# A nanobody against the B5 domain of phenylalanine–tRNA ligase

A binder for this site must cover hydrophobic side chains that lie among acidic and basic ones, and any charge it shields from water is costly without a partner. The site is a mostly helical surface on the B5 domain of the phenylalanine–tRNA ligase beta subunit from Synechococcus sp.

Target sequence: PLERTLKLRLSRLIDVLGEEVRPEDVEEILPALGFQLSRCQAVAPEAPPLPATETAGVAGCVWQVSVPPYRLRDVEREIDLIEEFARLYGYDRFSE

Starting nanobody (VHH): EVQLVESGGGLVQPGGSLTLSCAASGSISRILIMAWYRQAPGKKRELVAGIDYDGDTKYMDSVKGRFTISRDNAKNSVYLQMNSLRAEDTAVYYCAALIFLDTPDGKIRNYWGQGTLVTVSS

Predicted structure:
Amino acid sequence: PLERTLKLRLSRLIDVLGEEVRPEDVEEILPALGFQLSRCQAVAPEAPPLPATETAGVAGCVWQVSVPPYRLRDVEREIDLIEEFARLYGYDRFSE
Amino acid sequence: EVQLVESGGGLVQPGGSLTLSCAASGSISRILIMAWYRQAPGKKRELVAGIDYDGDTKYMDSVKGRFTISRDNAKNSVYLQMNSLRAEDTAVYYCAALIFLDTPDGKIRNYWGQGTLVTVSS
Repeated sequence: PLERTLKLRLSRLIDVLGEEVRPEDVEEILPALGFQLSRCQAVAPEAPPLPATETAGVAGCVWQVSVPPYRLRDVEREIDLIEEFARLYGYDRFSE
Repeated sequence: EVQLVESGGGLVQPGGSLTLSCAASGSISRILIMAWYRQAPGKKRELVAGIDYDGDTKYMDSVKGRFTISRDNAKNSVYLQMNSLRAEDTAVYYCAALIFLDTPDGKIRNYWGQGTLVTVSS
């Protein structure tokens, strides 16, 4: 069976969810669902300059996420990981 | 412009049963979580039961064995069957949903219903 490793960007997760998410929450939740994560690695500073709206305030943290074999058919892209994270994290979002 | 509409609340005697329903409408790609929360006077809102897209459920300890959550993905609806009701179950019950929106930017957002009152009174 093939393995799949996906990149998960903290900045994209925050953008999709519309709120700040701590790296620690990702590192607790995704392994509980069976995914293996690397250390969250900073994006290299040599990225091309971006418009001010693109560079403001977002950490450049990126995980490499290993997809377990039984999830290969339904976890194919970064957005699929974000949906998996949101399924558990979302209960915390409903608290006051 | 997603809307959640609850129904099914009311007055019931201890030991009785009620079924709560919640239907979601609007620009919905997928509903990731549907859940019921409750808030009694002077208390914080608390999770009662939740069900995700795959059908996995969770319940607060005090309702396990008495309440059952289920969902109908085709109708974008969730149901809470409440049996063996007790006075401490009296609260306003709120439907909540975490929704992957059917929009070009693909955002995930949470929504709340208006609430439906359940009163358990002897």

Numbering runs sequentially along each chain rather than by an antibody scheme. The structures, and every verdict on whether a mutation strengthens, weakens or maintains binding, come from computation rather than experiment.

In the starting model, the nanobody's CDR1 and CDR2 loops face target Glu83, Arg87 and Tyr91, while CDR3 reaches target Asp15, Val16 and Leu17. Framework residues help cover target Tyr91 and, with the base of CDR3, Phe94. Each step mutates the parent, the best design so far, and is compared with it.

## The CDR3 base and the loops facing Glu83 and Arg87

Step 1, Leu98→Ile in CDR3, gives weaker predicted binding. In the parent, the leucine rests against target Ala86 and Phe94. The isoleucine cannot be placed reliably, so its contacts are unknown. Because the two are isomers, shape is the likely issue, with isoleucine branching closer to the backbone. Leu98 stays.

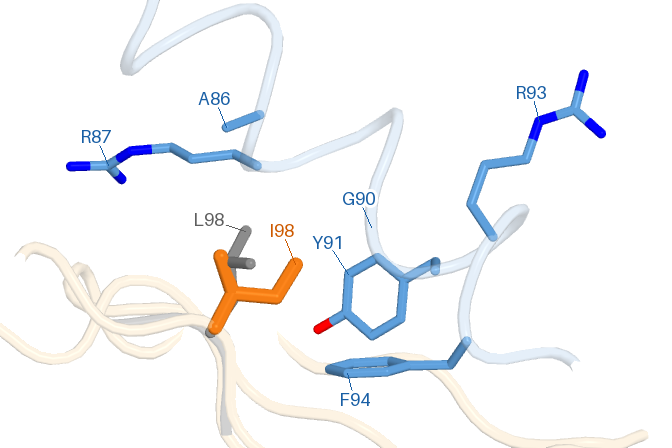
Leu98→Ile near target Ala86, Tyr91 and Phe94, with the old side chain in gray, the new one in orange and target residues in blue. These views use one predicted model apiece and draw its polar contacts as dashes; the text counts only contacts that most of the models share.

Step 2 makes Tyr53→Ser in CDR2, and predicted binding is far stronger. The tyrosine has no consistent contact with the target, and the serine only grazes target Arg87. Binder Arg109 also loses its hydrogen bond to the backbone of target Leu17. These contacts do not explain the gain, although a small polar residue may suit the loop better. This variant becomes the parent.

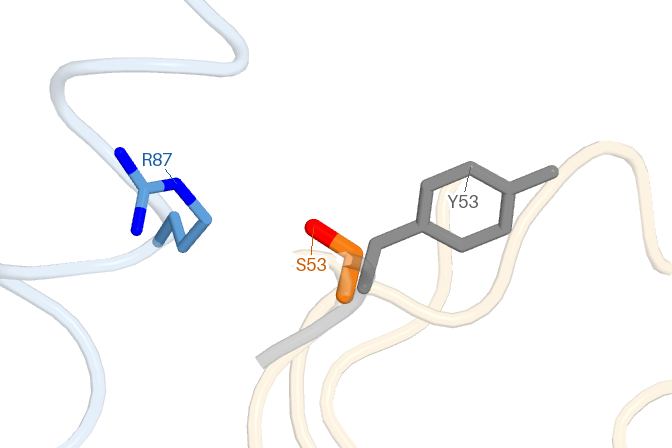
Tyr53→Ser beside target Arg87.

With Arg30→Gly in CDR1, step 3 has far weaker predicted binding. The arginine forms a salt bridge with target Glu83 in the starting design, though it only brushes that residue in the parent. Glycine makes no lasting contact, and a new hydrogen bond from binder Asn110 to target Arg93 does not compensate. Lost charge attraction or a looser loop could be responsible. Arg30 is kept.

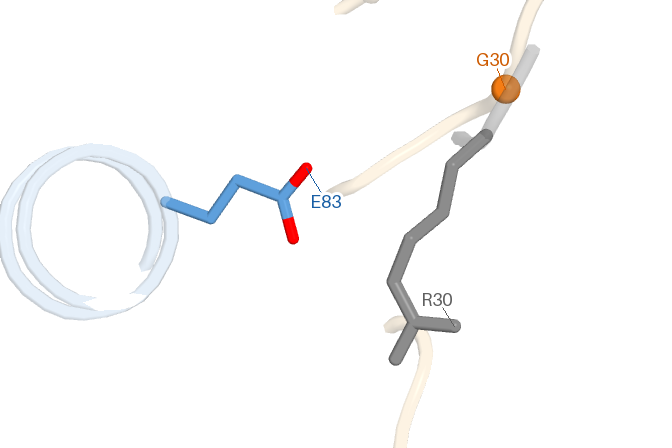
Arg30→Gly beside target Glu83.

Ser53→Ala in CDR2, step 4, weakens predicted binding. Removing the hydroxyl also removes the slight contact with target Arg87. Small size alone therefore seems insufficient here, and the serine remains.

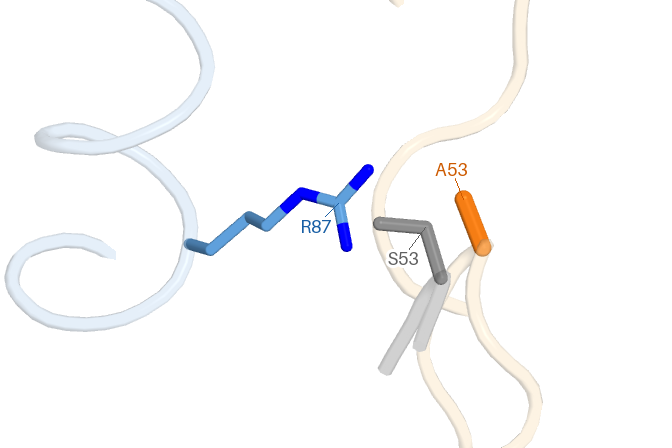
Ser53→Ala with target Arg87.

## The Val16 patch and the surroundings of Arg87

In step 5, Ile108→Trp in CDR3 makes predicted binding far weaker. The isoleucine lies against target Val16, Leu17 and Ala86, and its backbone hydrogen-bonds to that of Val16. The model gives no dependable position for tryptophan. Its large ring system plausibly cannot fit while the two backbones stay paired. The parent retains Ile108.

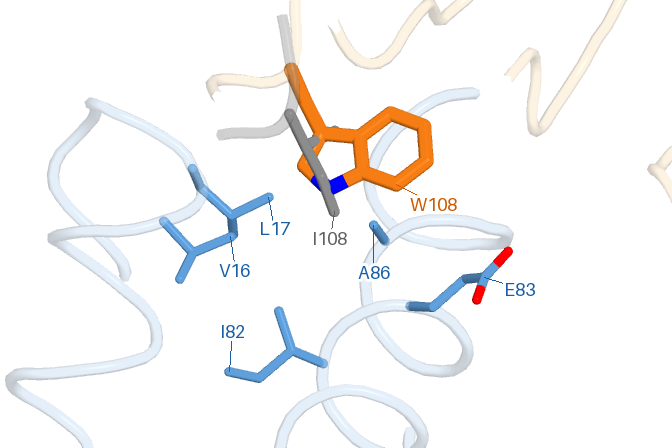
Ile108→Trp among target Val16, Leu17, Ile82, Glu83 and Ala86.

Step 6 is Asp52→Glu in CDR2, for which predicted binding is weaker. The aspartate sits against target Arg87 and forms a salt bridge with it, whereas the glutamate only skims Arg87 and Tyr91. The charge is the same, so the extra methylene probably carries the carboxylate out of position. Asp52 stays.

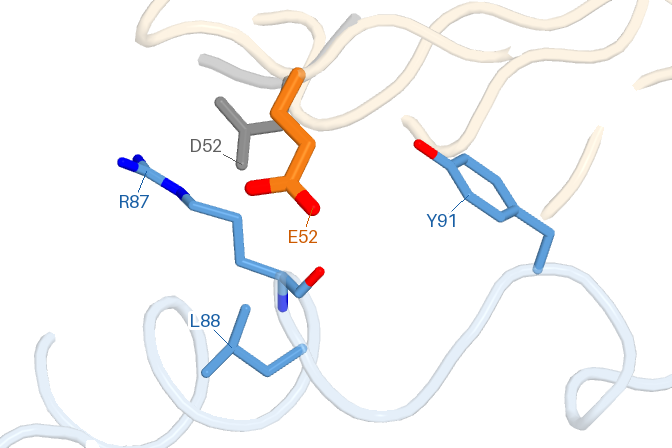
Asp52→Glu near target Arg87, Leu88 and Tyr91.

Leu32→His in CDR1 leaves predicted binding much weaker in step 7. The leucine makes only light contact with target Glu83, Ala86 and Arg87, and the placement of the histidine is uncertain. Such light contacts hardly account for so large a loss, but a flat, polar ring may fit this space poorly. The mutation is dropped.

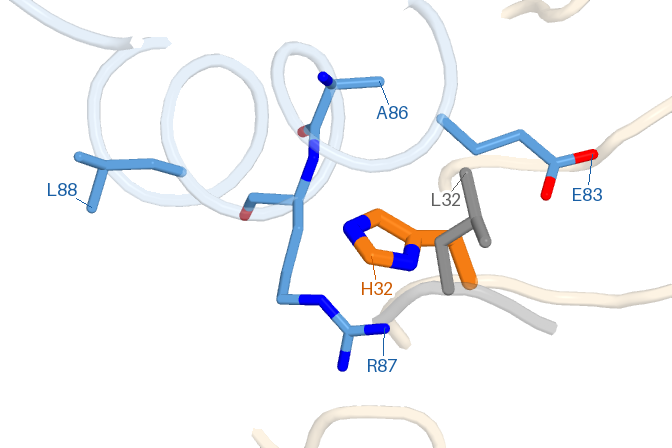
Leu32→His near target Glu83, Ala86, Arg87 and Leu88.

Step 8 reverses a CDR2 charge with Asp54→Arg, and predicted binding is stronger. The aspartate's salt bridge to target Arg87 gives way to one between the arginine and target Asp74. The new side chain also lies along Arg87, which gains binder Asp56 as a salt-bridge partner. These pairings appear to outweigh both the nearby positive charges of target Arg71 and Arg87 and the lost contact between binder Leu98 and target Phe94. Arg54 is carried forward.

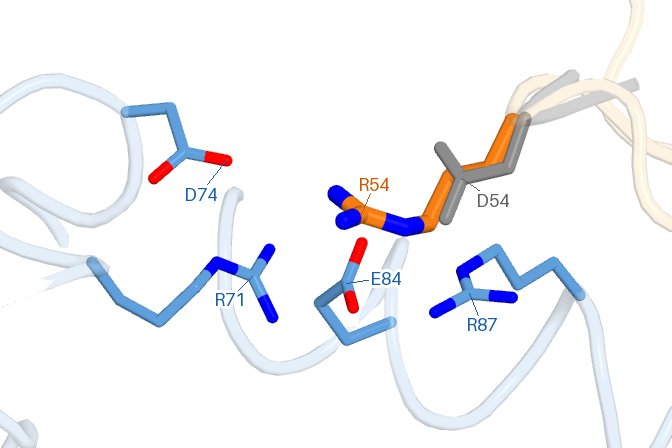
Asp54→Arg among target Arg71, Asp74, Glu84 and Arg87.

## The middle of CDR3

After Asp105→Gln in step 9, predicted binding is about the same. Either side chain makes only glancing contact with target Arg12, which suggests that the charge at this position contributes little. Binder Asp52 settles against target Arg87 without evident benefit, and the parent is unchanged.

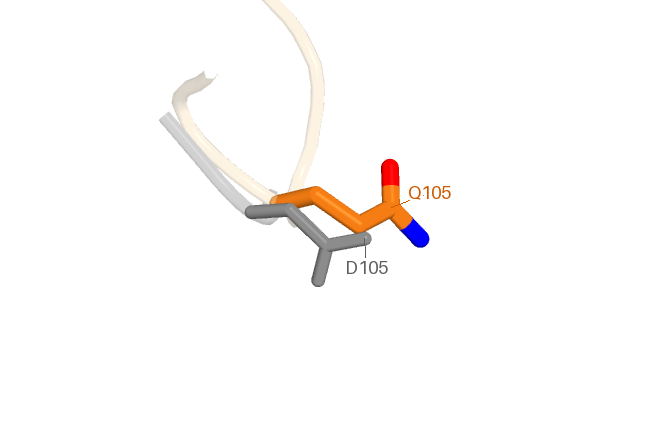
Asp105→Gln, with no target residue near enough to be drawn.

Step 10, Phe100→Asn, leaves predicted binding essentially level. The phenylalanine covers target Ile79 and Glu83, while the asparagine instead hydrogen-bonds to Glu83, and binder Asp52 again closes against target Arg87. The polar contact may roughly repay the lost packing. The parent keeps Phe100.

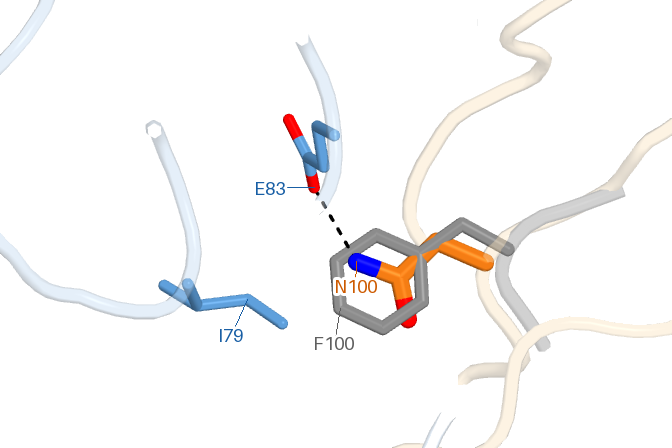
Phe100→Asn beside target Ile79 and Glu83.

## Around target Phe94, Arg93 and Glu83

Step 11 places Ala96→Phe at the base of CDR3 and yields far weaker predicted binding. The alanine fits against target Phe94, which the new ring scarcely contacts. Binder Ile33 and Tyr37 lose Phe94 as well, and Arg54 loses its salt bridge to target Asp74. Although binder Leu98 and Asp52 regain packing, the pattern suggests that added bulk disturbs the fit around Phe94. Ala96 stays.

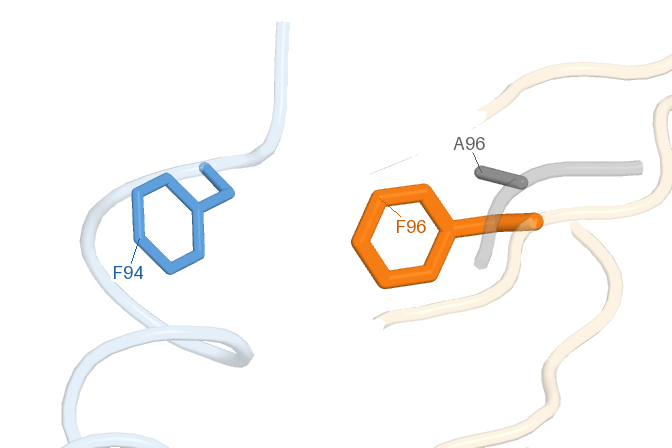
Ala96→Phe beside target Phe94.

For Leu32→Phe in CDR1, step 12, predicted binding is far weaker. In this parent the leucine leans on target Glu83, while the phenylalanine has no well-defined position. Hydrophobicity alone is apparently not enough, and a ring may be the wrong shape. Leucine is retained.

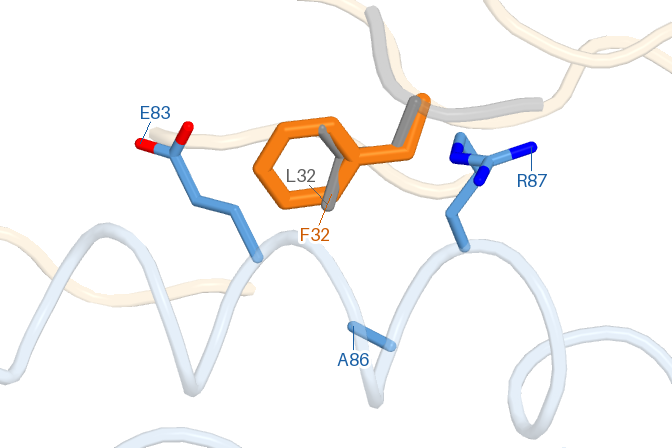
Leu32→Phe near target Glu83, Ala86 and Arg87.

Arg109→Tyr in CDR3 weakens predicted binding in step 13. The arginine hydrogen-bonds to the backbone of target Val16, despite lying near the like charge of target Arg93. Tyrosine gives up that bond and merely brushes Arg93. The bond seems to be worth more than the relief of repulsion, even with added packing of binder Phe100 on target Val16 and binder Asp52 on target Arg87. Arg109 remains.

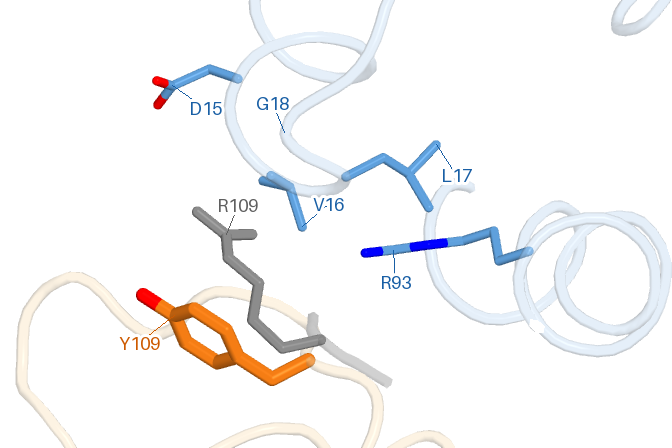
Arg109→Tyr near target Asp15, Val16, Leu17, Gly18 and Arg93.

Step 14, Ala96→Leu in CDR3, results in much weaker predicted binding. Unlike alanine, leucine holds no contact with target Phe94. Binder Ile33 also loses Phe94, and the salt bridges from binder Arg54 and Asp56 disappear, while Lys107 gains contact with target Val16. Aromatic and aliphatic replacements both disrupt the wider interface, implying little spare room here. The alanine is kept.

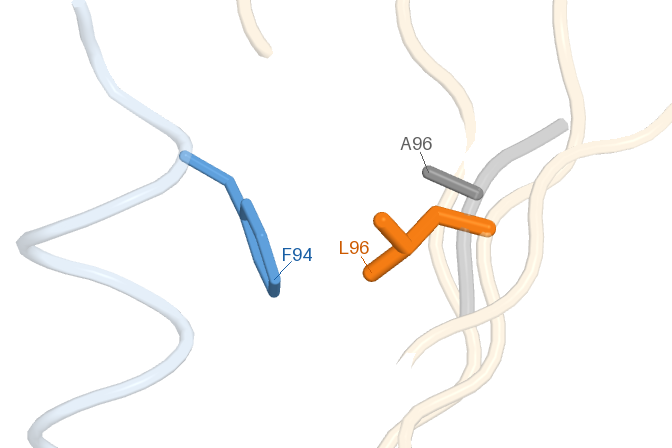
Ala96→Leu beside target Phe94.

In step 15 the mutation is Leu32→Gln in CDR1, and predicted binding is far weaker. Glutamine preserves the packing against target Glu83 and adds a hydrogen bond to its backbone, and binder Asp52 gains packing on target Arg87. The contacts thus leave the loss unexplained. Taken with histidine and phenylalanine, the result suggests that leucine's branched, nonpolar shape matters, perhaps in supporting CDR1. Leu32 stays.

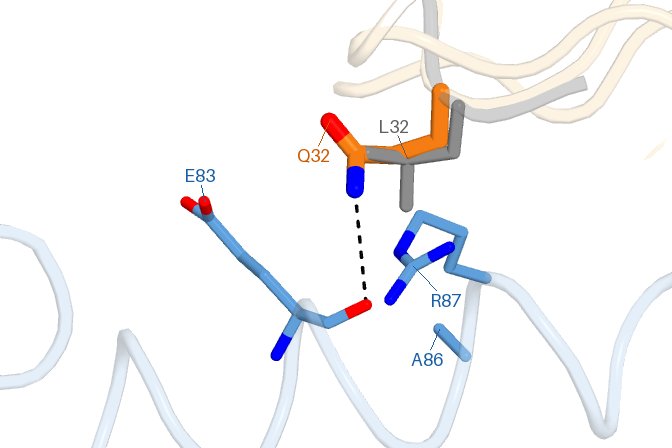
Leu32→Gln near target Glu83, Ala86 and Arg87.

## Loop positions facing Arg12 and Arg87

Gly106→Glu in CDR3, step 16, strengthens predicted binding. Glycine only grazes target Val16 and Ile79, whereas glutamate lies against Ile79 and forms a salt bridge with target Arg12. Its methylenes and terminal charge seem well matched to these neighbouring nonpolar and basic residues. Elsewhere, binder Asp52 gains packing on target Arg87, and Leu32 loses its packing on target Glu83. This variant becomes the parent.

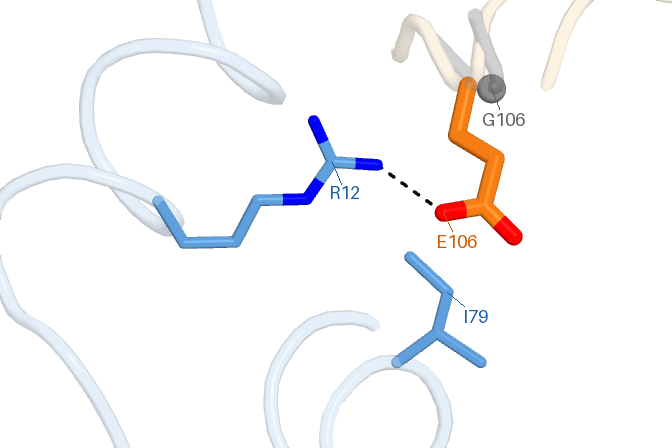
Gly106→Glu beside target Arg12 and Ile79.

Step 17 makes Ser53→Gly in CDR2, with weaker predicted binding. As with alanine, the serine's faint contact with target Arg87 vanishes. Glycine may also loosen the backbone between binder Asp52 and Arg54, both of which form salt bridges. Serine is retained.

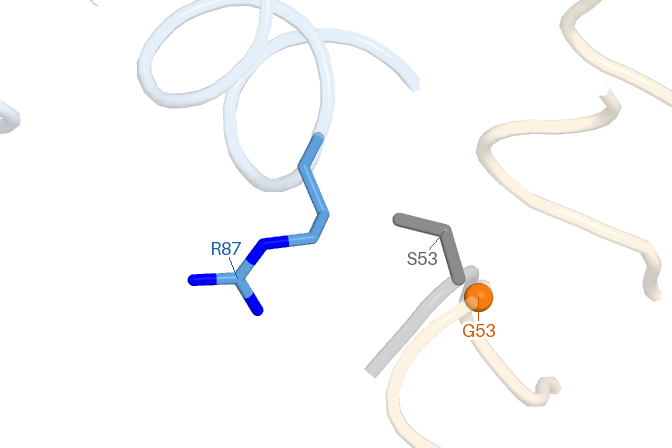
Ser53→Gly with target Arg87.

With Ser53→Glu in step 18, predicted binding is weaker. Glutamate turns the light contact with target Arg87 into a salt bridge, but it also brings negative charge near target Glu83. Binder Asp52 and Arg54 lose their packing on Arg87, as does Ile33 on target Gly90. The new ion pair probably costs more in repulsion and displaced contacts than it supplies. Ser53 stays.

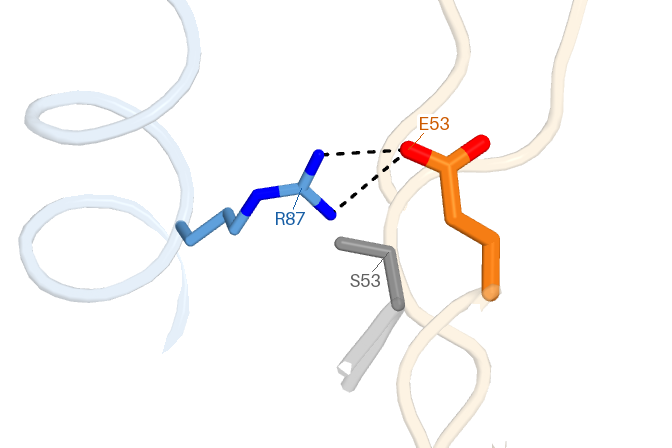
Ser53→Glu with target Arg87.

## The interface as a whole

The best design of the series carries Tyr53→Ser, Asp54→Arg and Gly106→Glu. Its predicted binding is far stronger than that of the starting nanobody, and its interface is modelled with confidence.

Final sequence: EVQLVESGGGLVQPGGSLTLSCAASGSISRILIMAWYRQAPGKKRELVAGIDSRGDTKYMDSVKGRFTISRDNAKNSVYLQMNSLRAEDTAVYYCAALIFLDTPDEKIRNYWGQGTLVTVSS

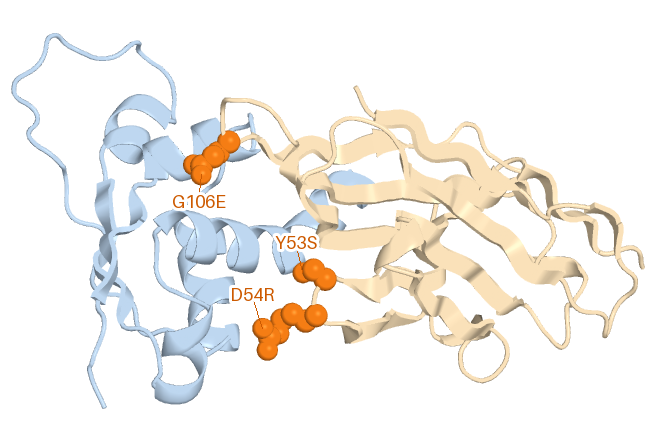
The final complex, with the target in pale blue, the binder in pale orange and the changed side chains Ser53, Arg54 and Glu106 as orange spheres.

The predictions favor a close fit around the target's hydrophobic residues. Binder Ile33, Tyr37, Ala96, Asn110 and Trp112 surround target Phe94, with position 96 best kept small. Binder Ile33, Leu47 and Lys58 cover target Tyr91, which also hydrogen-bonds to the backbone of binder Ile51. Leucine is preferred at binder positions 32 and 98, and isoleucine at 108. Binder Lys107, Ile108 and Arg109 hold the target backbone at Asp15 and Val16 through hydrogen bonds.

The predictions also favor charges with the reach to meet a specific partner. Binder Arg30 pairs with target Glu83, Asp52 and Asp56 with target Arg87, Arg54 with target Asp74, Glu106 with target Arg12, and Lys107 with target Asp15. Small, polar serine is the best residue tried at binder position 53, while positions 100 and 105 tolerate asparagine and glutamine respectively.

The binder changes they disfavor are bulk at 96 or 108, a ring or an amide at 32, a longer acid at 52, an added acid at 53, and loss of arginine at 30 or 109. Across these models, an extra hydrogen bond or salt bridge is no guarantee of stronger predicted binding, and each has to be weighed against the side chain it replaces and the neighbours it disturbs.